Side-chain replacements in a nanobody designed against a Pseudomonas monooxygenase

The target was an antibiotic biosynthesis monooxygenase from Pseudomonas.

Target sequence: MPIVAVNTVHIRLNAGEGCALDILQALASRLAESAGCLGYGLTPCPQDQRTWILAGYWASEAQMNAHFSSAQMISAINRMVESRAYLGFACFCLPVLGG

Starting nanobody, numbered sequentially along the chain: EVQLVESGGGLVQAGGSLRLSCAASGFTVSTSTVGWYRQAPGKQRVVVASIYADGLIYYSNSVKGRFTISRDNAKNTVYLQMNSLKPEDTAVYYCAKHEVDLTRNSLLVKEYWGQGTQVTVSS

In silico complex, binder last:
């Protein structure tokens, strides 16, 4: 399945009050269960040791867009907001051969 | 208009139990994130338990194993069963909903709070 769209969530943890790494890994696993999701990865930001990047990969831009209002995504956002994390969002559409 | 009304607080001896209720109107609890928070005198309001739109449940470490969050979708109500209460649990308990509107690059969060219900745990 070719990847046609990617969304990212940059999560900057506050000192002493941020999400534990295992919580972030569990969020990535839960988000990967989203309809049309090819995977959800969690990686550290090399420029900022308190920032993590969740990245979702999609074979359908429509399914990525629907994800932003999904119960899985809203729940993840609420959990991170409860932990006083700072969040940044972006998405990208990639060229699709034959598409 | 979103409204949240807490009830069930009171005075109880240590080791006792209380059940808090959060009656919701203006939204559906089964598809929403609803959390219980508490504020002890002189302290910040902190989350103690949440039930998320996707059914996931969170408990803070200070209440895990003693408190149980649940919802009754027919009554549009969220409950907090508090067992094995300690004097440290003394606080005003609030029910809250965060309304989250995420578009491709934009996040808006709006918070709705109830008026709170006092829980006092005597030694």
């Amino acid at each position: 399945m070719p990847i046609v769209a990617v969304n990212t969530v940059h999560i900057r943890l506050n000192a002493g009050e941020g999400c534990a790494l295992d919580i972030l890994q569990a969020l990535a696993s839960r988000l990967a269960e989203s309809a049309g999701c090819l995977g959800y990865g969690l990686t550290p930001c090399p420029q900022d040791q308190r920032t993590w990047i969740l990245a979702g990969y999609w074979a359908s831009e429509a399914q990525m867009n629907a994800h932003f209002s999904s119960a899985q995504m809203i729940s993840a956002i609420n959990r991170m907001v409860e932990s006083r994390a700072y969040l940044g969002f972006a998405c990208f559409c990639l060229p699709v051969l034959g598409g | 208009e979103v409204q949240l009304v807490e009830s069930g607080g009171g005075l109880v001896q240590a080791g006792g139990s209380l059940r808090l209720s959060c009656a919701a109107s203006g939204f559906t609890v089964s598809t929403s994130t609803v959390g219980w928070y508490r504020q002890a005198p002189g302290k910040q309001r902190v989350v103690v338990a949440s039930i998320y739109a996707d059914g996931l449940i969170y408990y803070s470490n200070s209440v895990k194993g003693r408190f149980t969050i649940s919802r009754d979708n027919a009554k549009n109500t969220v409950y907090l069963q508090m067992n094995s209460l300690k004097p440290e649990d003394t606080a005003v308990y609030y029910c809250a909903k965060h309304e989250v509107d995420l578009t491709r690059n934009s996040l808006l969060v709006k918070e709705y709070w109830g008026q709170g219900t006092q829980v006092t745990v005597s030694s």

All structures and outcomes below were predicted computationally, and none was measured.

Trial 1. S50D and Y52W altered CDR2 of the starting nanobody, the initial working design. Ser50 and Tyr52 both hydrogen-bonded to target Glu82, and the tyrosine lay against target Asn78, Arg79 and Glu82. Modelling indicated impaired binding, and the pair was dropped. No reliable pose emerged, but an aspartate beside Glu82 would plausibly exchange a hydrogen bond for charge repulsion.

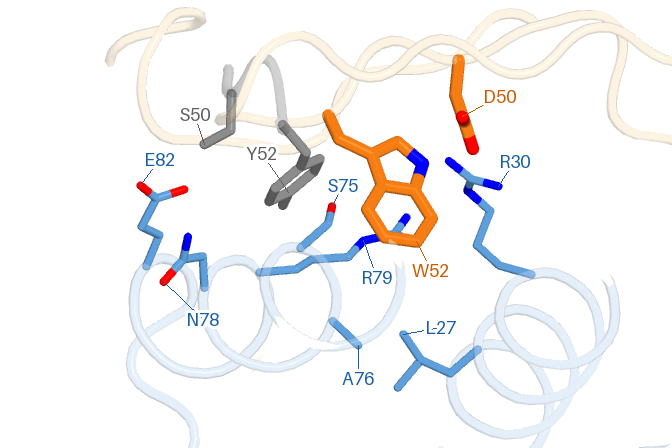
Y52W and S50D near target Asn78, Arg79 and Glu82, with old side chains gray, new ones orange and target residues blue. These views use one predicted model apiece and draw its polar contacts as dashes; the discussion ignores those that don't recur across predictions.

Trial 2. T33D replaced a CDR1 threonine that touched and hydrogen-bonded to target Asn78, and S50R replaced the serine bonded to target Glu82. Predicted affinity went down. The variant could not be placed with confidence. Although arginine complements glutamate in charge, it may have been too long for this site, and Asp33 could equally have been responsible.

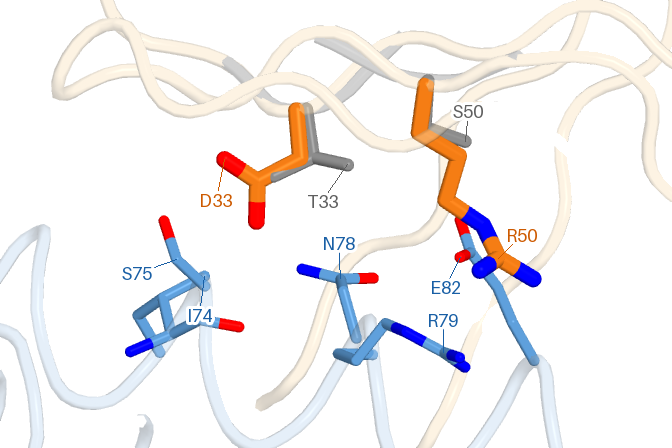
T33D and S50R superimposed on the earlier pose, near target Asn78 and Glu82.

Trial 3. H98L and N105T changed CDR3, where His98 grazed target Asn78 and Asn105 made no stable contact. The pair was predicted to improve binding and entered the working design. Leu98 rested against target Val81 and Glu82, binder Tyr58 gained a hydrogen bond to target Arg79, and Thr105 had no steady partner. Nonpolar packing by leucine was the likelier explanation, although neither replacement was tested alone.

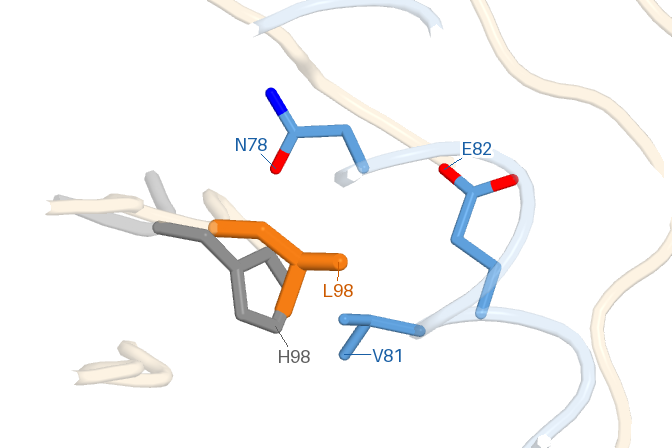
H98L beside target Asn78, Val81 and Glu82.

Trial 4. D54W and L107F introduced two aromatic side chains. Asp54 had formed a salt bridge with target Arg30 and a hydrogen bond with target Ser75, while Leu107 contacted target Ile77 and Phe89. Here the replacements sharply lowered predicted binding. No dependable pose was found; lost polar bonds, crowding by the rings or both may have contributed.

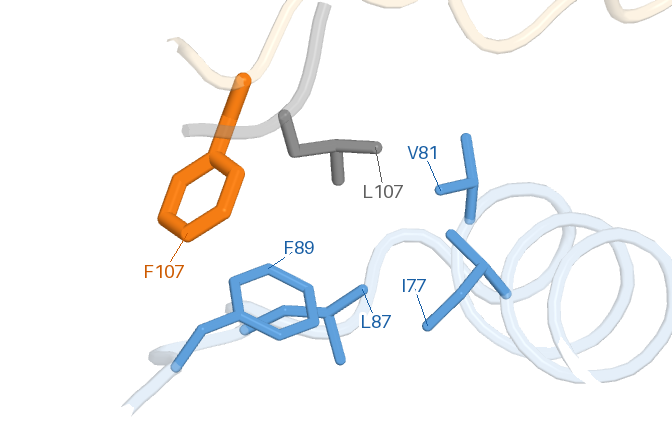
L107F superimposed on the earlier pose, among target Ile77, Val81, Leu87 and Phe89.

Trial 5. T33K and S50R put long cationic residues in place of the small hydroxyl residues bonded to target Asn78 and Glu82, respectively. The computed comparison strongly favored the working design. The variant's placement was uncertain. Together with trial 2, this suggested that at least one of these positions needed a short, neutral side chain.

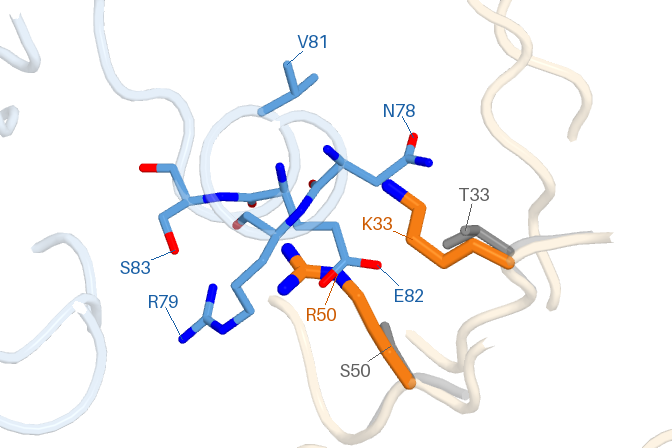
T33K and S50R superimposed on the earlier pose, near target Asn78, Arg79 and Glu82.

Trial 6. R104F and E111D altered two charged CDR3 residues. Arg104 had formed a salt bridge with target Glu61, hydrogen-bonded to target Asn65 and lain along target Phe68 and Cys91; Glu111 had paired with target Arg84. The model returned impaired binding. Phe104 only brushed Phe68, Asp111 had no stable partner, and binder Leu98 lost contact with target Glu82. New packing of binder Leu102 on target Ile77 and binder Thr105 on target Phe89 apparently did not offset the lost salt bridges.

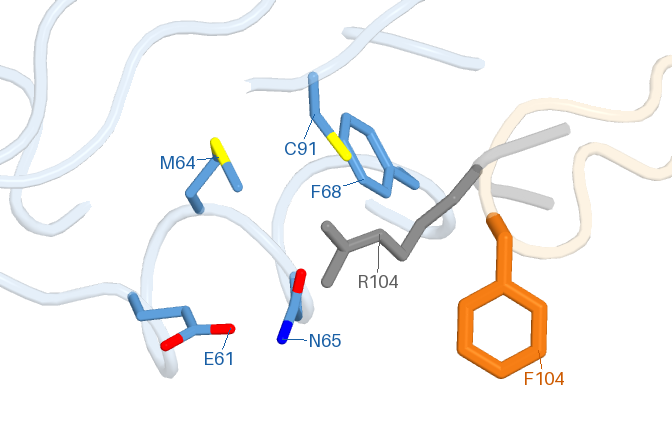
R104F near target Glu61, Asn65, Phe68 and Cys91.

Trial 7. A53V enlarged a CDR2 alanine that scarcely reached target Ser75. Predicted affinity went up, and the replacement was carried forward. Val53 settled against target Ala71 and Ile74, and neighboring binder Asp54 also gained contact with Ala71. The added methyl groups probably covered a nonpolar patch of helix that alanine was too short to reach.

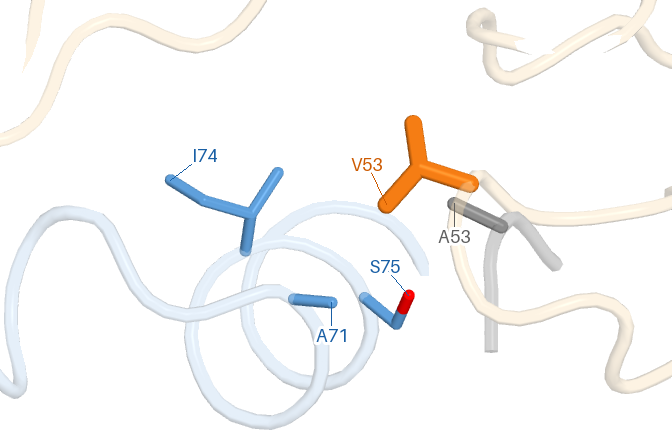
A53V beside target Ala71, Ile74 and Ser75.

Trial 8. L102I and T105N were combined in CDR3. Leu102 had contacted target Phe68, Met73 and Phe89, while Thr105 skimmed target Phe89, Ala90 and Cys91. The pair had essentially no effect on predicted binding and was not retained. Ile102 kept the leucine's partners and added target Ile74 and Ile77, and Asn105 remained peripheral. The extra contacts brought no evident net benefit.

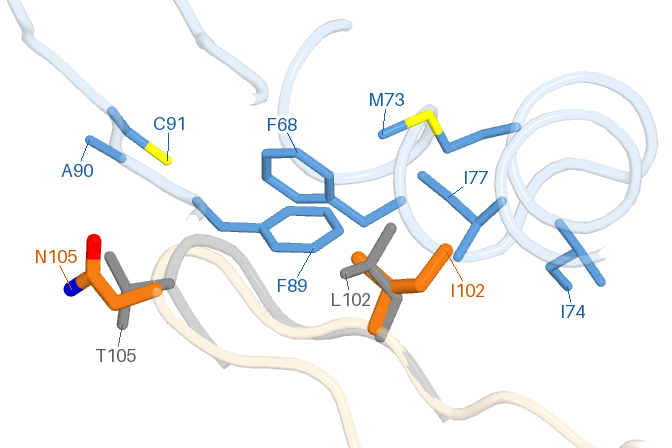
L102I and T105N near target Phe68, Met73, Ile77 and Phe89.

Trial 9. T33Q lengthened the residue bonded to target Asn78, and D54Y replaced the aspartate that engaged target Arg30, Ala71 and Ser75. Here modelled binding fell steeply. No trustworthy pose was obtained. Tyrosine could not have supplied the charge for the salt bridge, and glutamine may have overshot Asn78, but the two effects were not separated.

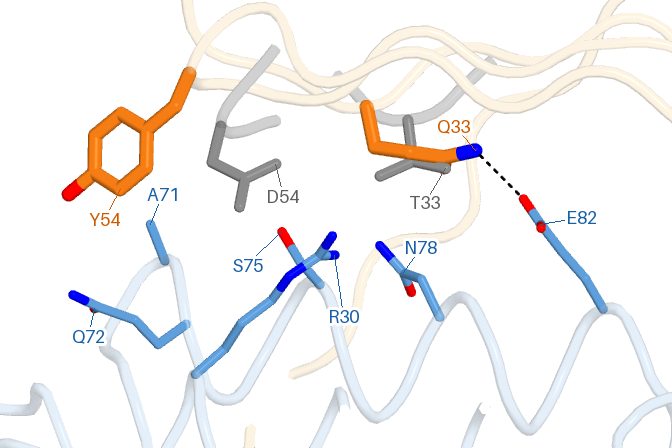
D54Y and T33Q near target Arg30, Ala71, Ser75 and Asn78.

Trial 10. L102D and L107I replaced two leucines that shared target Phe89, with Leu102 also meeting target Phe68 and Met73, and Leu107 meeting target Ile77. In predicted binding, the working design held a large advantage. The variant had no well-defined pose. The cost of burying a carboxylate among nonpolar residues was the likeliest cause, although altered branching at position 107 may have added to it.

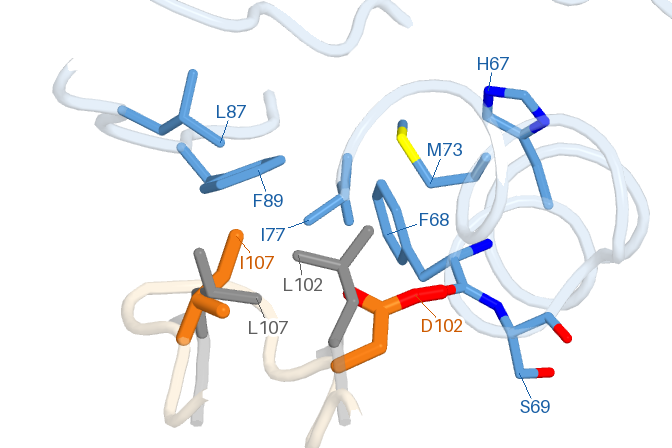
L102D and L107I among target Phe68, Met73, Ile77 and Phe89.

Trial 11. D54T removed the carboxylate bonded to target Arg30 and Ser75, and L98E introduced one where leucine had touched target Val81 and Glu82. Modelling indicated severely impaired binding. The complex could not be predicted reliably. The pair may have removed an attraction to Arg30 while creating a repulsion from Glu82.

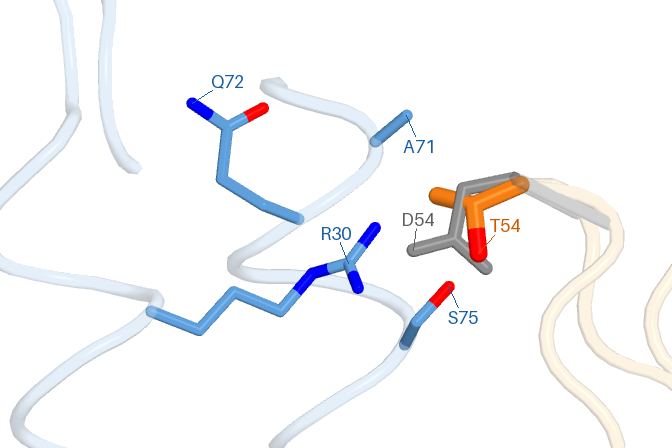
D54T superimposed on the earlier pose, near target Arg30, Ala71 and Ser75.

Trial 12. S50K and R104N replaced the serine bonded to target Glu82 and the arginine spanning target Glu61, Asn65, Phe68 and Cys91. Predicted affinity dropped markedly, and no convincing pose remained. Asparagine, short and neutral, was presumably unable to engage Glu61. Every variant with a charge at position 50 had now fared worse, though always alongside another replacement.

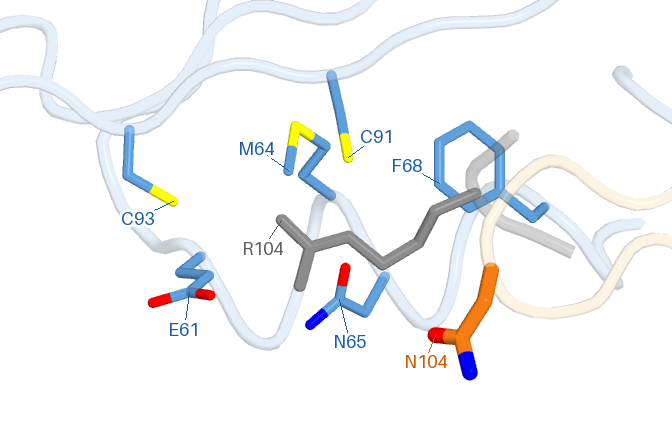
R104N near target Glu61, Asn65, Phe68 and Cys91.

Trial 13. L102I and T105V changed the leucine lying against target Phe68, Met73 and Phe89 and the threonine grazing the target strand from Phe89 to Cys91. The pair was predicted to weaken binding. Ile102 kept the same partners, but Val105 made no steady contact and binder Arg104 lost its packing against Phe68. Since L102I was tolerated with asparagine in trial 8, the loop may have preferred a polar residue at position 105.

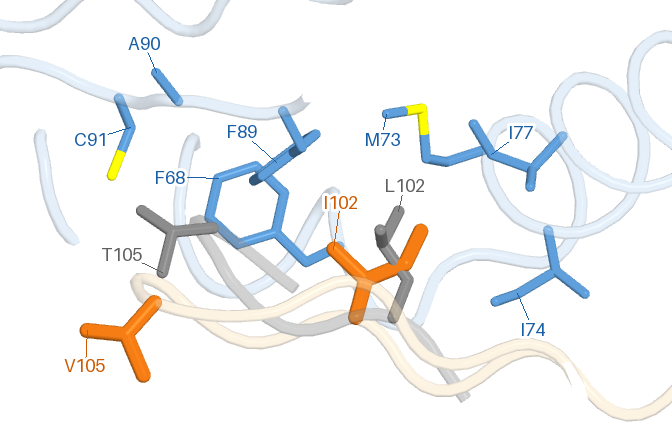
L102I and T105V near target Phe68, Met73, Phe89 and Cys91.

Trial 14. L56S and V100S replaced a CDR2 leucine resting on target Arg30 and a CDR3 valine touching target Ile74, Ile77 and Asn78. Here the replacements raised predicted binding, and both were kept. Ser100 still touched Ile74 and now hydrogen-bonded to Asn78, whereas Ser56 hardly reached Arg30. Binder Asp54 and Leu102 gained packing against target Ser75 and Ile77, respectively, while binder Val53 lost Ile74. The new hydrogen bond may have outweighed the lost nonpolar contact, but neither serine was examined alone.

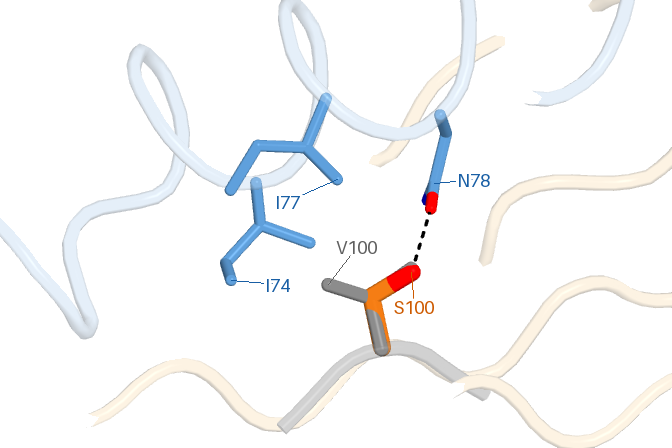
V100S beside target Ile74, Ile77 and Asn78.

Trial 15. L107K replaced the leucine seated against target Ile77 and Phe89. Compared with the working design, the variant was at a large predicted disadvantage. It could not be positioned confidently. This single replacement implicated position 107 directly, probably because the hydrophobic patch offered nothing to compensate for removing water from a charged amine.

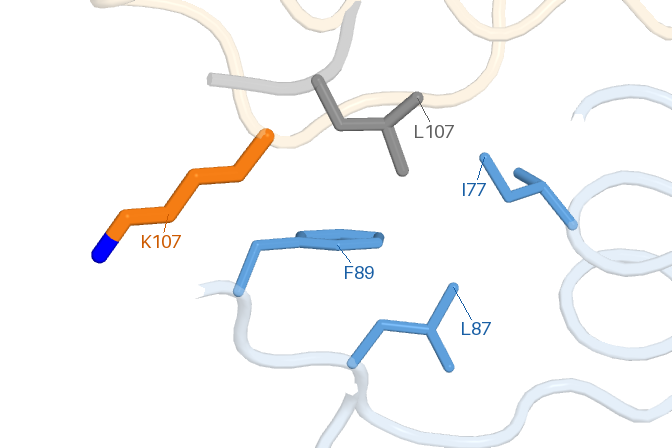
L107K superimposed on the earlier pose, near target Ile77, Leu87 and Phe89.

Trial 16. Y52H shortened the aromatic residue that lay across target Ser75, Asn78, Arg79 and Glu82 and hydrogen-bonded to the last. The model returned greatly impaired binding, with no reliable pose. Histidine was probably too small to cover this stretch of helix and still reach the glutamate.

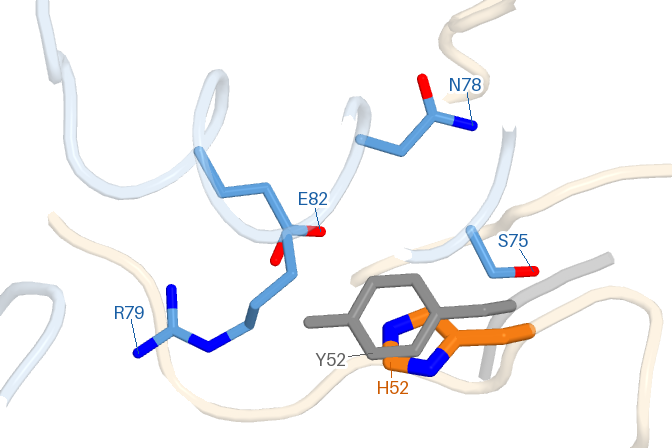
Y52H superimposed on the earlier pose, near target Ser75, Asn78, Arg79 and Glu82.

Trial 17. L98H and T105N restored two starting residues. By this stage, Leu98 contacted target Asn78 and Glu82, and Thr105 lay against target Phe89 and Ala90. Expected affinity was far lower, and the binding geometry was unresolved. This agreed with trial 3. The tolerance of T105N in trial 8 pointed toward Leu98, although Thr105 had since acquired firmer contacts and may also have mattered.

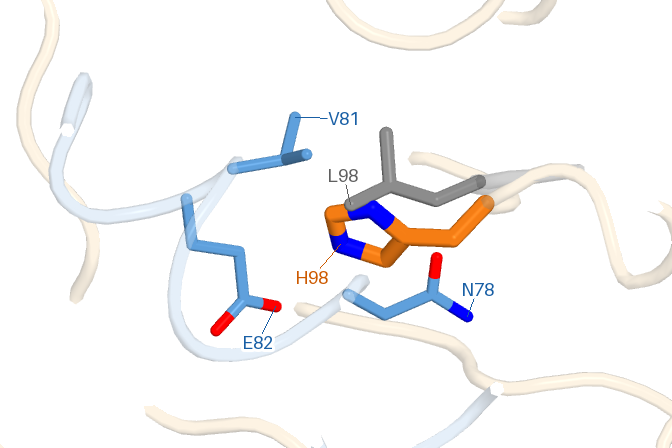
L98H superimposed on the earlier pose, near target Asn78, Val81 and Glu82.

Trial 18. L102I and E111D altered the leucine contacting target Phe68, Met73, Ile77 and Phe89 and a glutamate that only brushed target Val81. The pair was computed to weaken binding. Ile102 added target Ile74, which binder Val53 regained and binder Ser100 lost. Asp111 had no steady contact, and binder Arg45 gained a backbone hydrogen bond with target Arg84. These shifts did not clearly explain the result.

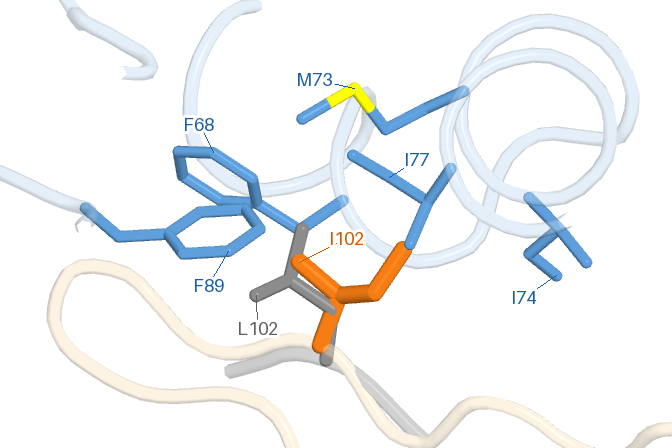
L102I among target Phe68, Met73, Ile74, Ile77 and Phe89.

The best design was that of trial 14, carrying A53V, L56S, H98L, V100S and N105T. Its predicted binding was far better than that of the start, and its interface was modelled with moderate confidence.

Final sequence: EVQLVESGGGLVQAGGSLRLSCAASGFTVSTSTVGWYRQAPGKQRVVVASIYVDGSIYYSNSVKGRFTISRDNAKNTVYLQMNSLKPEDTAVYYCAKLESDLTRTSLLVKEYWGQGTQVTVSS

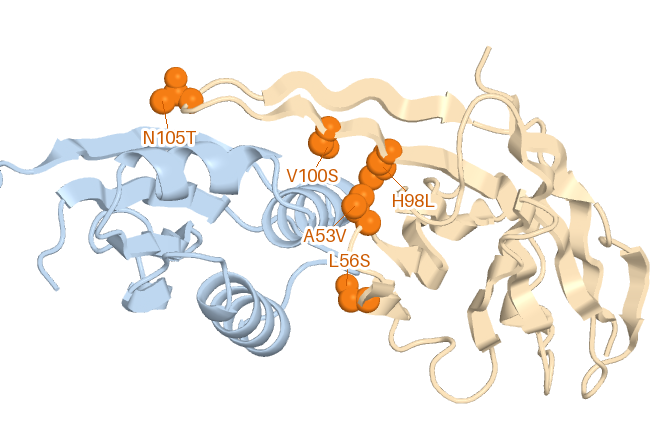
The final complex, with the target pale blue, the binder pale orange and side chains differing from the start as orange spheres.

Overall, the predictions favored neutral hydrogen-bonding side chains along the target helix bearing Asn78, Arg79 and Glu82. In the binder, Thr33 and Ser100 bonded to the asparagine, Tyr58 to the arginine, and Tyr37, Ser50 and Tyr52 to the glutamate. Aliphatic residues were preferred nearby, at binder Val53 and probably Leu98. Binder Asp54 was best retained for its bonds to target Ser75, although its salt bridge with target Arg30 was absent from the final model.

On the hydrophobic surface formed by target Phe68, Met73, Ile77 and Phe89, the predictions favored binder Leu102 and Leu107, flanked by a small polar residue at 105 and by Arg104 reaching target Glu61. The clearest choices to avoid were lysine at binder position 107 and histidine at 52. Paired replacements also argued against charge at 33, 50, 98 or 102, extra bulk at 33, 50 or 54, loss of Arg104, and shortening of Glu111.